# Fitting a nanobody to a Methanobacterium OB-fold

A cysteine, set between a leucine and a lysine on a β-strand, marks the site explored here. The target is a Methanobacterium nucleic acid binding OB-fold protein of the tRNA/helicase type, possibly a single domain of it. All structures and binding effects below are computed, and none is measured.

Target sequence: MVRRIQNNKNQGWEEVKDPEDSIWRPEAIGDEISGIYLCKETDVGIYHSNKYTLETDNGEVDVFGSAVLDKKFDDIPIGYEVKIIYQGEKPSKPPKKPFKLFQVFKRSVNPD

Starting nanobody: QVQLVESGGGVVQAGGSLRLSCAASGSIDGIKVMAWYRQAPGNVRRLVAAITSRGDMTNYEDSVRGRFTISRDNAENTVSLQMNSLKPEDTAIYYCNVVRRDRVTGRLEQSWGQGTQVTVSS

This is the structural model for those sequences.
């Protein structure tokens, strides 16, 4: 008997993904994310980072902060639409790791 | 569809207080942001204050920080704006705004109230 995968797991079931699956991780220059800035959490994880939550068309996505992003988010009111575009990495003085660069845009939900 | 009804506007002397209220009804699931905007004559509509569904995070325009307080009622889908120490420059039409995720379309959509006039006389 050939088992056809029609197990009950696929009959209207949807996988609930791990929280890390909702983290924006840009890889290529030009990768972008946009959404409504919902909240900021401080002192997150083992690196004590800021974490910014955006409501995107595909649901909530978390963006981990960095020296670059934290400064830009300081100038963005919550409830605004935000777009972040990855611009690649720039070398740092050793032993520091290269840092990621971003172009960041903001607008109120009612742009006019 | 979300229906928004503002109330609480009026005329008040400088230094006075008003409390605006906005009740959301209809398709009120999935609300992500509730906000107050204002529009003075000859100007564009500008954000005054916003409150988000995530941890009730708030944001205020610099000119109202410390004087205005936005709040929401957990049970009533009502957003309020307590306006203290009012100045003539606060004179405007105040609009309620809601951003929600529409469960049917999956898209973020906004709704606006019809506006309520606030007039602050010197």
């Amino acid at each position: 008997m050939v088992r056809r995968i029609q197990n009950n797991k696929n009959q209207g079931w949807e996988e609930v993904k791990d929280p890390e699956d909702s983290i924006w991780r840009p890889e290529a220059i030009g990768d972008e994310i946009s959404g409504i800035y919902l909240c900021k959490e401080t002192d997150v994880g083992i690196y004590h980072s800021n974490k910014y939550t955006l409501e995107t068309d595909n649901g909530e996505v978390d963006v981990f902060g960095s020296a670059v992003l934290d400064k830009k988010f300081d100038d963005i009111p919550i409830g605004y639409e935000v777009k972040i575009i990855y611009q690649g990495e720039k070398p740092s003085k050793p032993p520091k790791k290269p840092f990621k660069l971003f172009q960041v845009f903001k607008r109120s939900v009612n742009p006019d | 569809q979300v229906q928004l009804v503002e109330s609480g506007g009026g005329v008040v002397q400088a230094g006075g207080s008003l409390r605006l209220s906005c009740a959301a009804s209809g398709s009120i699931d999935g609300i992500k942001v509730m906000a107050w905007y204002r529009q003075a004559p000859g100007n564009v509509r500008r954000l005054v204050a916003a409150i988000t569904s995530r941890g009730d995070m708030t944001n205020y325009e610099d000119s109202v920080r410390g004087r205005f307080t936005i709040s929401r009622d957990n049970a009533e889908n009502t957003v309020s704006l307590q306006m203290n120490s009012l100045k003539p420059e606060d004179t405007a039409i105040y609009y309620c705004n809601v951003v929600r995720r529409d469960r049917v379309t999956g898209r973020l959509e906004q709704s606006w109230g019809q506006g309520t006039q606030v007039t602050v006389s010197s």

Numbering runs sequentially along each chain and follows no antibody scheme. Every mutation is in the nanobody, and each design is made from and compared with the template, the best design so far.

## 1. G55K/D56N

What happens when two CDR2 residues with no lasting target contact, Gly55 and Asp56, become lysine and asparagine?

The design is predicted to bind better and becomes the template. Lys55 lies against the target's Cys39 and forms a salt bridge with its Glu41, while Asn56 stays unengaged. The nanobody's Asn59 also gains a hydrogen bond to the backbone of target Ile78. The new charge pair is a plausible cause, though the two mutations are not tested separately.

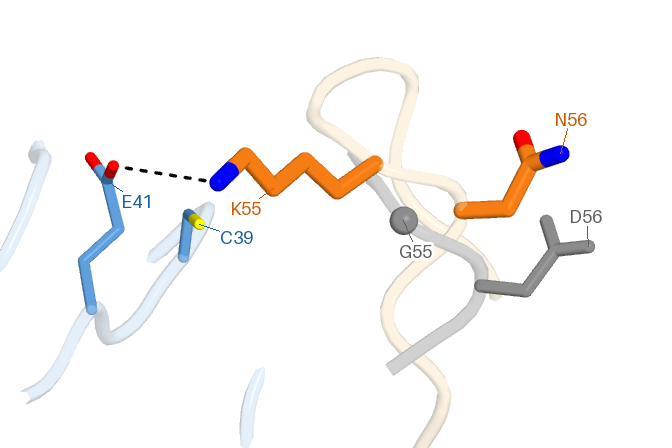
G55K/D56N is shown near target Cys39 and Glu41, with old side chains in gray, new ones in orange and target residues in blue. The close-ups each come from a single predicted structure, whose polar contacts are dashed; the text counts only contacts that most of the models share.

## 2. L108F

Leu108 in CDR3 rests against the target's Glu55, so how does phenylalanine fare there?

L108F is expected to reduce affinity and is dropped. The model cannot place this variant reliably, so there are no new contacts to read. A rigid ring may fit this spot less readily than leucine does.

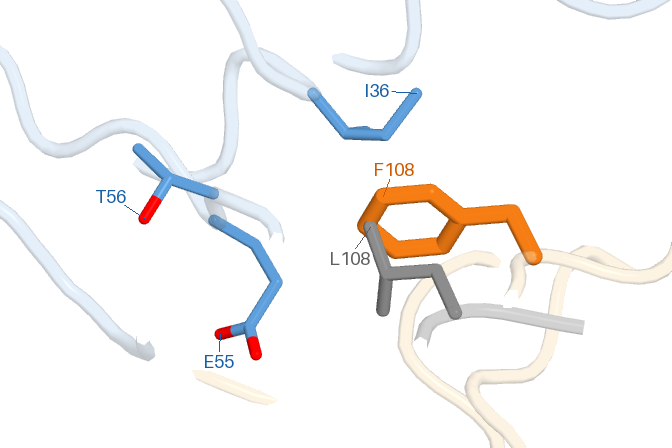
L108F is shown with target Ile36, Glu55 and Thr56.

## 3. R54S

Arg54 in CDR2 touches the target's Leu38 and Cys39, forms salt bridges with its Glu41 and Glu60, and sits near the like charge of its Lys51. What does serine do in its place?

The variant is less likely to bind, by the model, and Arg54 stays. No dependable pose emerges. Serine gives up both the charge and most of the carbon surface, and this design alone cannot say which matters more.

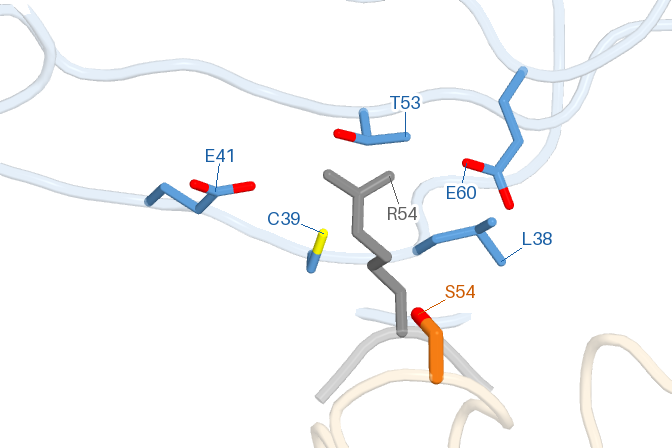
R54S is shown with target Leu38, Cys39, Glu41 and Glu60.

## 4. Q110N

The nanobody's Gln110, in CDR3, hydrogen-bonds to the target's Asn110 and to the backbone of its Val109. What comes of shortening it by one carbon?

Q110N outperforms the template in silico and replaces it. The new asparagine keeps only the bond to target Asn110. Elsewhere, the nanobody's Thr52 gains contact with target Ile78 and its Arg101 with target Glu55, while Arg101 loses a bond to the target's Asp57 backbone and Leu108 leaves Glu55. These mixed shifts do not clearly explain the gain.

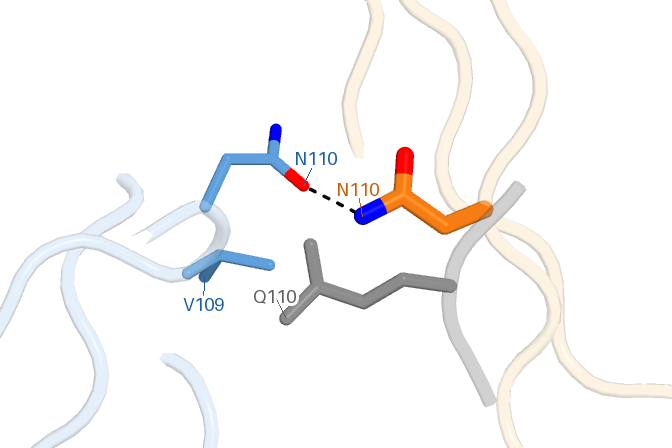
Q110N is shown with target Val109 and Asn110.

## 5. T105A/N110Y

In CDR3, Thr105 stays clear of the target and Asn110 bonds to the target's own Asn110. How do alanine and tyrosine compare?

The pair is expected to hurt and is set aside. Ala105 touches nothing, and Tyr110 leans on target Val109 without the hydrogen bond. The nanobody's Arg45 reaches target Pro111, and the shifts at Thr52, Arg101 and Leu108 from design 4 reverse. Losing the polar contact may be the cost, although T105A could contribute.

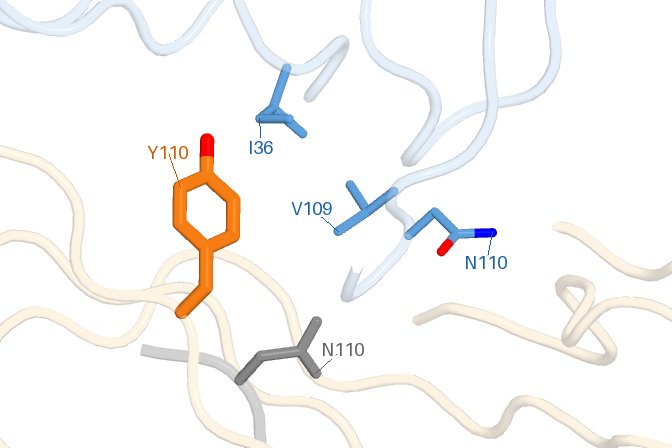
N110Y is shown with target Ile36, Val109 and Asn110.

## 6. T52S/R54V/V99I

Thr52 bonds to the backbone of target Leu38 and touches Leu38 and Ile78. Arg54 covers target Leu38 and Cys39 and pairs with Glu60, while Val99 in CDR3 only grazes target Ile36 and Val109. What follows when all three change?

The combination is expected to enhance affinity and becomes the template. Ser52 keeps its hold on Leu38, backbone bond included, Val54 still covers Leu38 and Cys39, and Ile99 now sits firmly against Ile36 and Val109. The nanobody's Val33 and Arg45 gain contacts with target Gly79 and Asn110 respectively, while its Lys55 leaves Cys39 and its Leu108 leaves Ile36.

Better filling of a nonpolar patch is a reasonable explanation, but no single mutation can take the credit. Read alongside R54S, the result suggests that position 54 needs carbon surface more than charge.

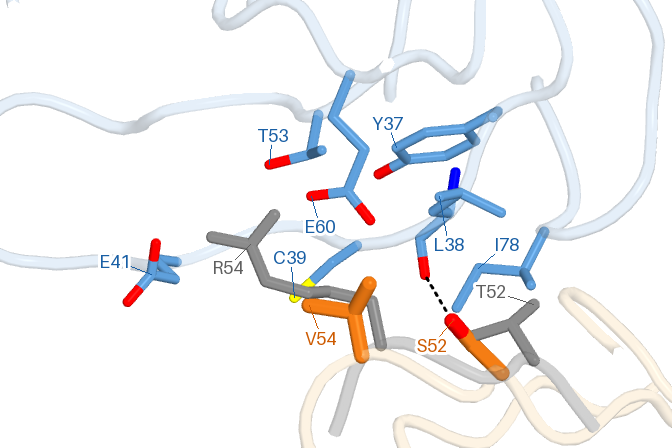
R54V and T52S are shown with target Leu38, Cys39, Glu60 and Ile78.

## 7. M57A/D102L

Met57 in CDR2 spans the target's Cys39 and Ile78, whereas Asp102 in CDR3 has no regular partner. What do alanine and leucine make of these positions?

Predicted binding is about the same, so the template stands. Ala57 keeps Cys39 but loses Ile78, and Leu102 remains unengaged. The nanobody's Lys55 regains Cys39, while its Asn59 loses the bond to the Ile78 backbone. The full length of methionine seems dispensable in this pairing.

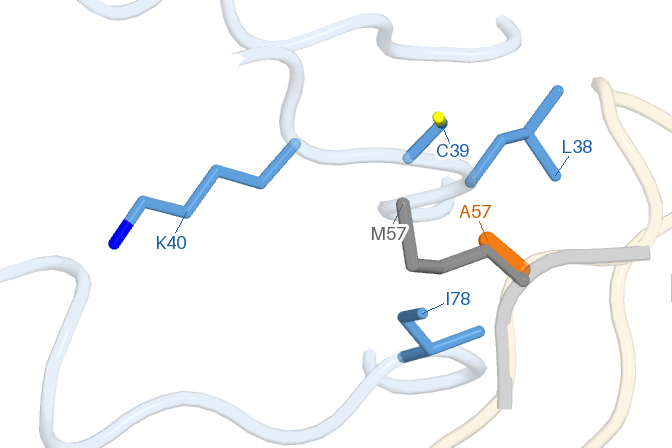
M57A is shown with target Leu38, Cys39, Lys40 and Ile78.

## 8. D29A/G30S/K55L

Asp29 and Gly30 in CDR1 make no consistent contact, and Lys55 forms a salt bridge with target Glu41. What is the effect of alanine, serine and leucine here?

This design is predicted to bind worse and is not kept. Leu55 still touches Glu41 but cannot pair with its charge, and the CDR1 replacements find no partners. The nanobody's Lys32 also loses its salt bridge to target Glu60. Weaker charge pairing would fit design 1, though the CDR1 mutations may share the blame.

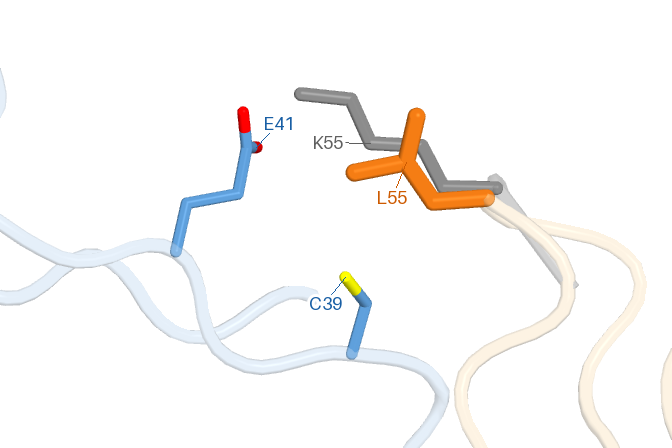
K55L is shown with target Cys39 and Glu41.

## 9. N59M

Asn59 in CDR2 lies against the target's Pro77 and Ile78 and bonds to the Ile78 backbone. How does methionine compare?

N59M underperforms in silico, and asparagine stays. Met59 touches the same residues but loses the hydrogen bond. New contacts from the nanobody's Val33, Met57 and Ile99 to target Ile78, Lys40 and Gly79, respectively, do not compensate. Even beside nonpolar side chains, the target's backbone probably benefits from a polar partner.

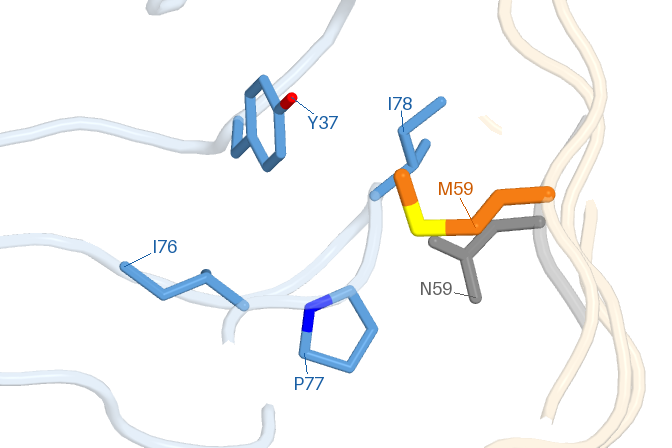
N59M is shown with target Tyr37, Ile76, Pro77 and Ile78.

## 10. S53D

Ser53 in CDR2 has no persistent contact, so what does a negative charge do there?

It is expected neither to help nor to hurt, and the template is unchanged. Asp53 comes near the like-charged target Glu60, while the nanobody's Tyr37 gains a hydrogen bond to target Ser108. These effects may offset each other, or both may be minor.

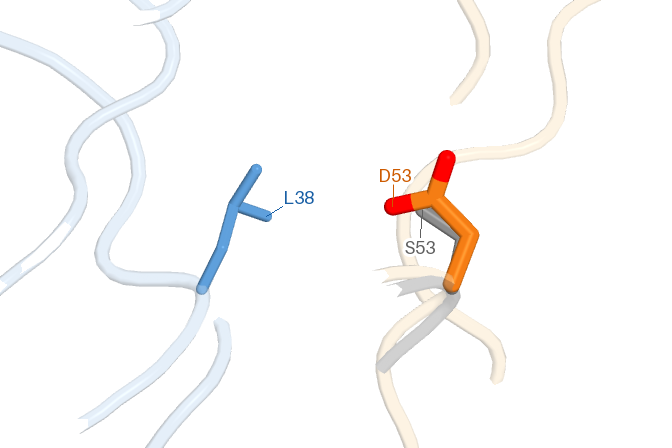
S53D is shown with target Leu38.

## 11. I99E

Ile99 sits against the target's Ile36 and Val109. How does glutamate behave in that spot?

By the model, the variant is less likely to bind, so Ile99 remains. Glu99 reaches the same residues, but it brings a carboxylate to hydrophobic neighbors and gains no salt bridge. The likely cost is shedding water from a charge with nothing to balance it.

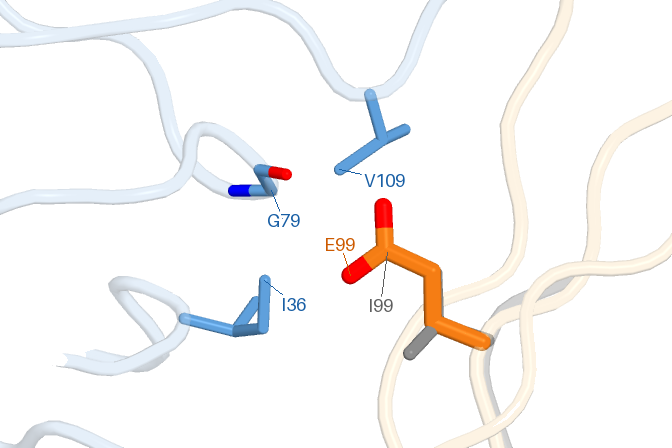
I99E is shown with target Ile36, Gly79 and Val109.

## 12. A50L/M57G/L108Y

Ala50 in CDR2 touches target Ile78, Met57 touches Cys39 and Ile78, and Leu108 touches target Glu55. What results from enlarging the first and last while removing the middle side chain?

The design is predicted to bind far worse and is discarded. It has no trustworthy pose, so the causes are conjecture. Leucine may crowd Ile78, glycine may loosen CDR2, and tyrosine brings a ring to position 108, as phenylalanine did in design 2.

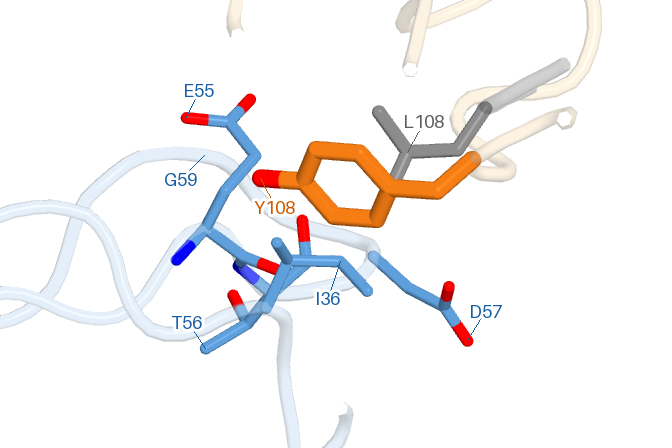
L108Y, with the variant laid onto the template's pose, is shown near target Ile36, Glu55, Thr56 and Asp57.

## 13. S52Y/N110I

Ser52 touches target Leu38 and bonds to its backbone, and in the current template the nanobody's Asn110 does the same with target Val109. How do tyrosine and isoleucine fare?

They are expected to reduce affinity sharply and are not retained. The model finds no convincing arrangement for the complex. Tyrosine may be too large for the space beside Leu38, and isoleucine has no side-chain hydrogen bond to offer, but their effects cannot be separated.

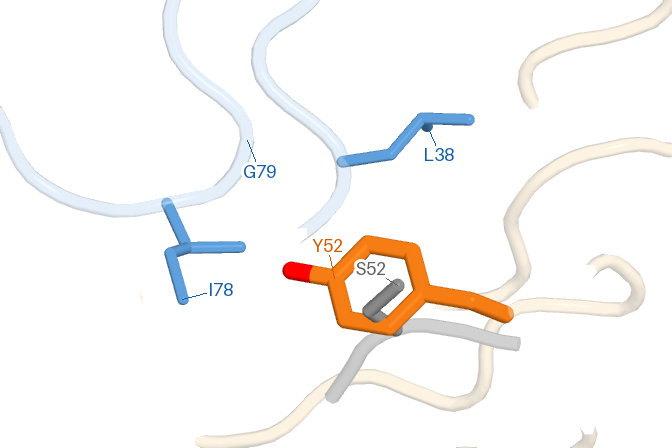
S52Y is shown with target Leu38, Ile78 and Gly79.

## 14. R100F/N110Q

Arg100 in CDR3 has no stable partner, while the nanobody's Asn110 holds target Val109. What happens with phenylalanine at the first and a return to glutamine at the second?

The design performs on a par with the template in silico and is not adopted. Gln110 keeps both the contact and the backbone bond with Val109, and Phe100 stays unengaged. The nanobody's Tyr37 and Lys55 gain contacts, while its Lys32 loses target Glu60 and its Leu47 loses target Tyr80. Either amide seems workable here, so the advantage of asparagine in design 4 may depend on context.

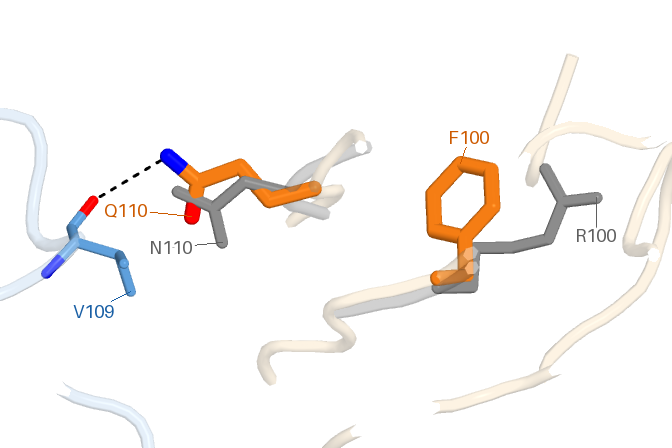
N110Q and R100F are shown with target Val109.

## 15. A50G/S52G/N59D

Ala50 meets target Ile78, Ser52 holds Leu38, and Asn59 holds Pro77 and Ile78. What do two glycines and an aspartate do to this face of CDR2?

The variant is much less likely to bind, by the model, and the template stays. Gly50 loses contact, Gly52 merely brushes Leu38 and Ile78 without the backbone bond, and Asp59 keeps its bond to Ile78 but loses Pro77. The nanobody's Arg45, Ile99 and Trp112 also lose contacts. Stripping these small side chains may unseat the wider interface, though the added charge could also matter.

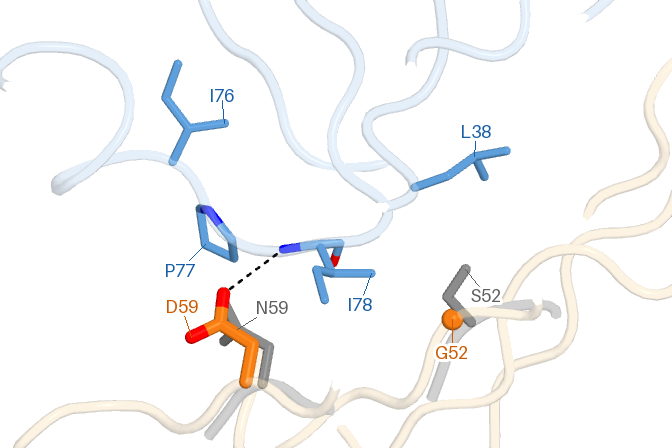
N59D and S52G are shown with target Leu38, Ile76, Pro77 and Ile78.

## 16. V33T/T58P

Val33 in CDR1 rests on target Gly79, and Thr58 in CDR2 only skims target Ile78. What changes with threonine and proline?

The pair underperforms by a wide margin in silico and is left behind. Thr33 makes only faint contact with target Tyr37, Leu38, Ile78 and Gly79, and Pro58 makes none that lasts. The nanobody's Lys55 and Met57 gain target Cys39 and Lys40, respectively. A hydroxyl may suit this largely nonpolar spot poorly, or proline may distort the CDR2 backbone.

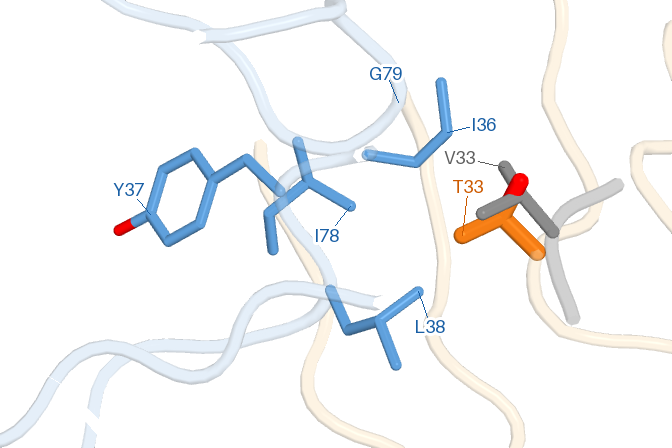
V33T is shown with target Ile36, Tyr37, Leu38, Ile78 and Gly79.

## 17. A50F/V54Q

Ala50 touches target Ile78, and Val54 covers target Leu38 and Cys39. How do phenylalanine and glutamine compare?

These mutations are expected to hurt badly, and neither is carried forward. The model cannot settle on a pose. As in design 12, a larger residue at position 50 may crowd Ile78, and glutamine puts a polar group by the Leu38 patch. Either could be responsible.

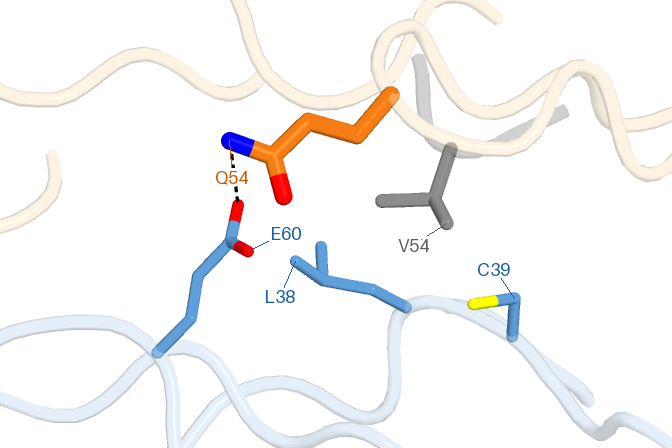
V54Q is shown with target Leu38, Cys39 and Glu60.

## 18. D102L

Asp102 has no regular target contact, so what does leucine do there on its own?

Predicted binding is essentially unchanged, and the template stands. Leu102 also stays off the target. This agrees with design 7 and suggests that M57A was close to neutral there too.

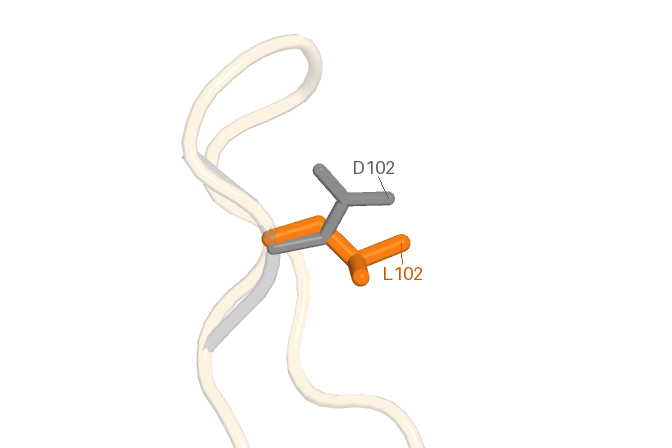
D102L is shown with no target residue close enough to be drawn.

## What does this target want from a binder?

The best design overall is design 6, which carries T52S/R54V/G55K/D56N/V99I/Q110N. It is predicted to bind far better than the starting nanobody, and its interface is modelled with confidence.

Final nanobody: QVQLVESGGGVVQAGGSLRLSCAASGSIDGIKVMAWYRQAPGNVRRLVAAISSVKNMTNYEDSVRGRFTISRDNAENTVSLQMNSLKPEDTAIYYCNVIRRDRVTGRLENSWGQGTQVTVSS

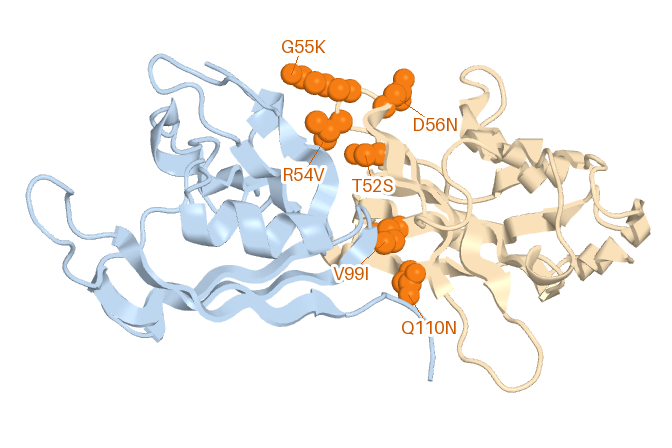
The whole final complex is shown with the target in pale blue, the nanobody in pale orange and the side chains that differ from the start as orange spheres.

The predictions favor compact side chains over the target's nonpolar center. The nanobody's Ala50 meets Ile78, its Val33 meets Gly79, its Val54 covers Leu38 and Cys39, and its Ile99 sits against Ile36 and Val109. Framework residues extend the contact, with Leu47 on target Pro77 and Tyr80, and Arg45 and Trp112 on the target's C-terminal loop.

They also favor polar partners for the target's backbone: serine at nanobody position 52 for Leu38, asparagine at 59 for Ile78, and an amide at 110 for Val109. Positive residues meet the acidic rim, where the nanobody's Lys55 pairs with target Glu41, its Lys32 with Glu55 and Glu60, and its Arg101 with Glu55. The last two are never mutated, so their importance rests on the modelled contacts alone.

Single mutations argue against a ring at nanobody position 108, serine at 54, methionine at 59 and a negative charge at 99. Combined mutations caution, less decisively, against bulk or glycine at 50 and 52, threonine at 33, proline at 58, and losing the charge at 55 or the amide at 110. Positions 53, 100 and 102, along with alanine at 57, appear to leave room for variation.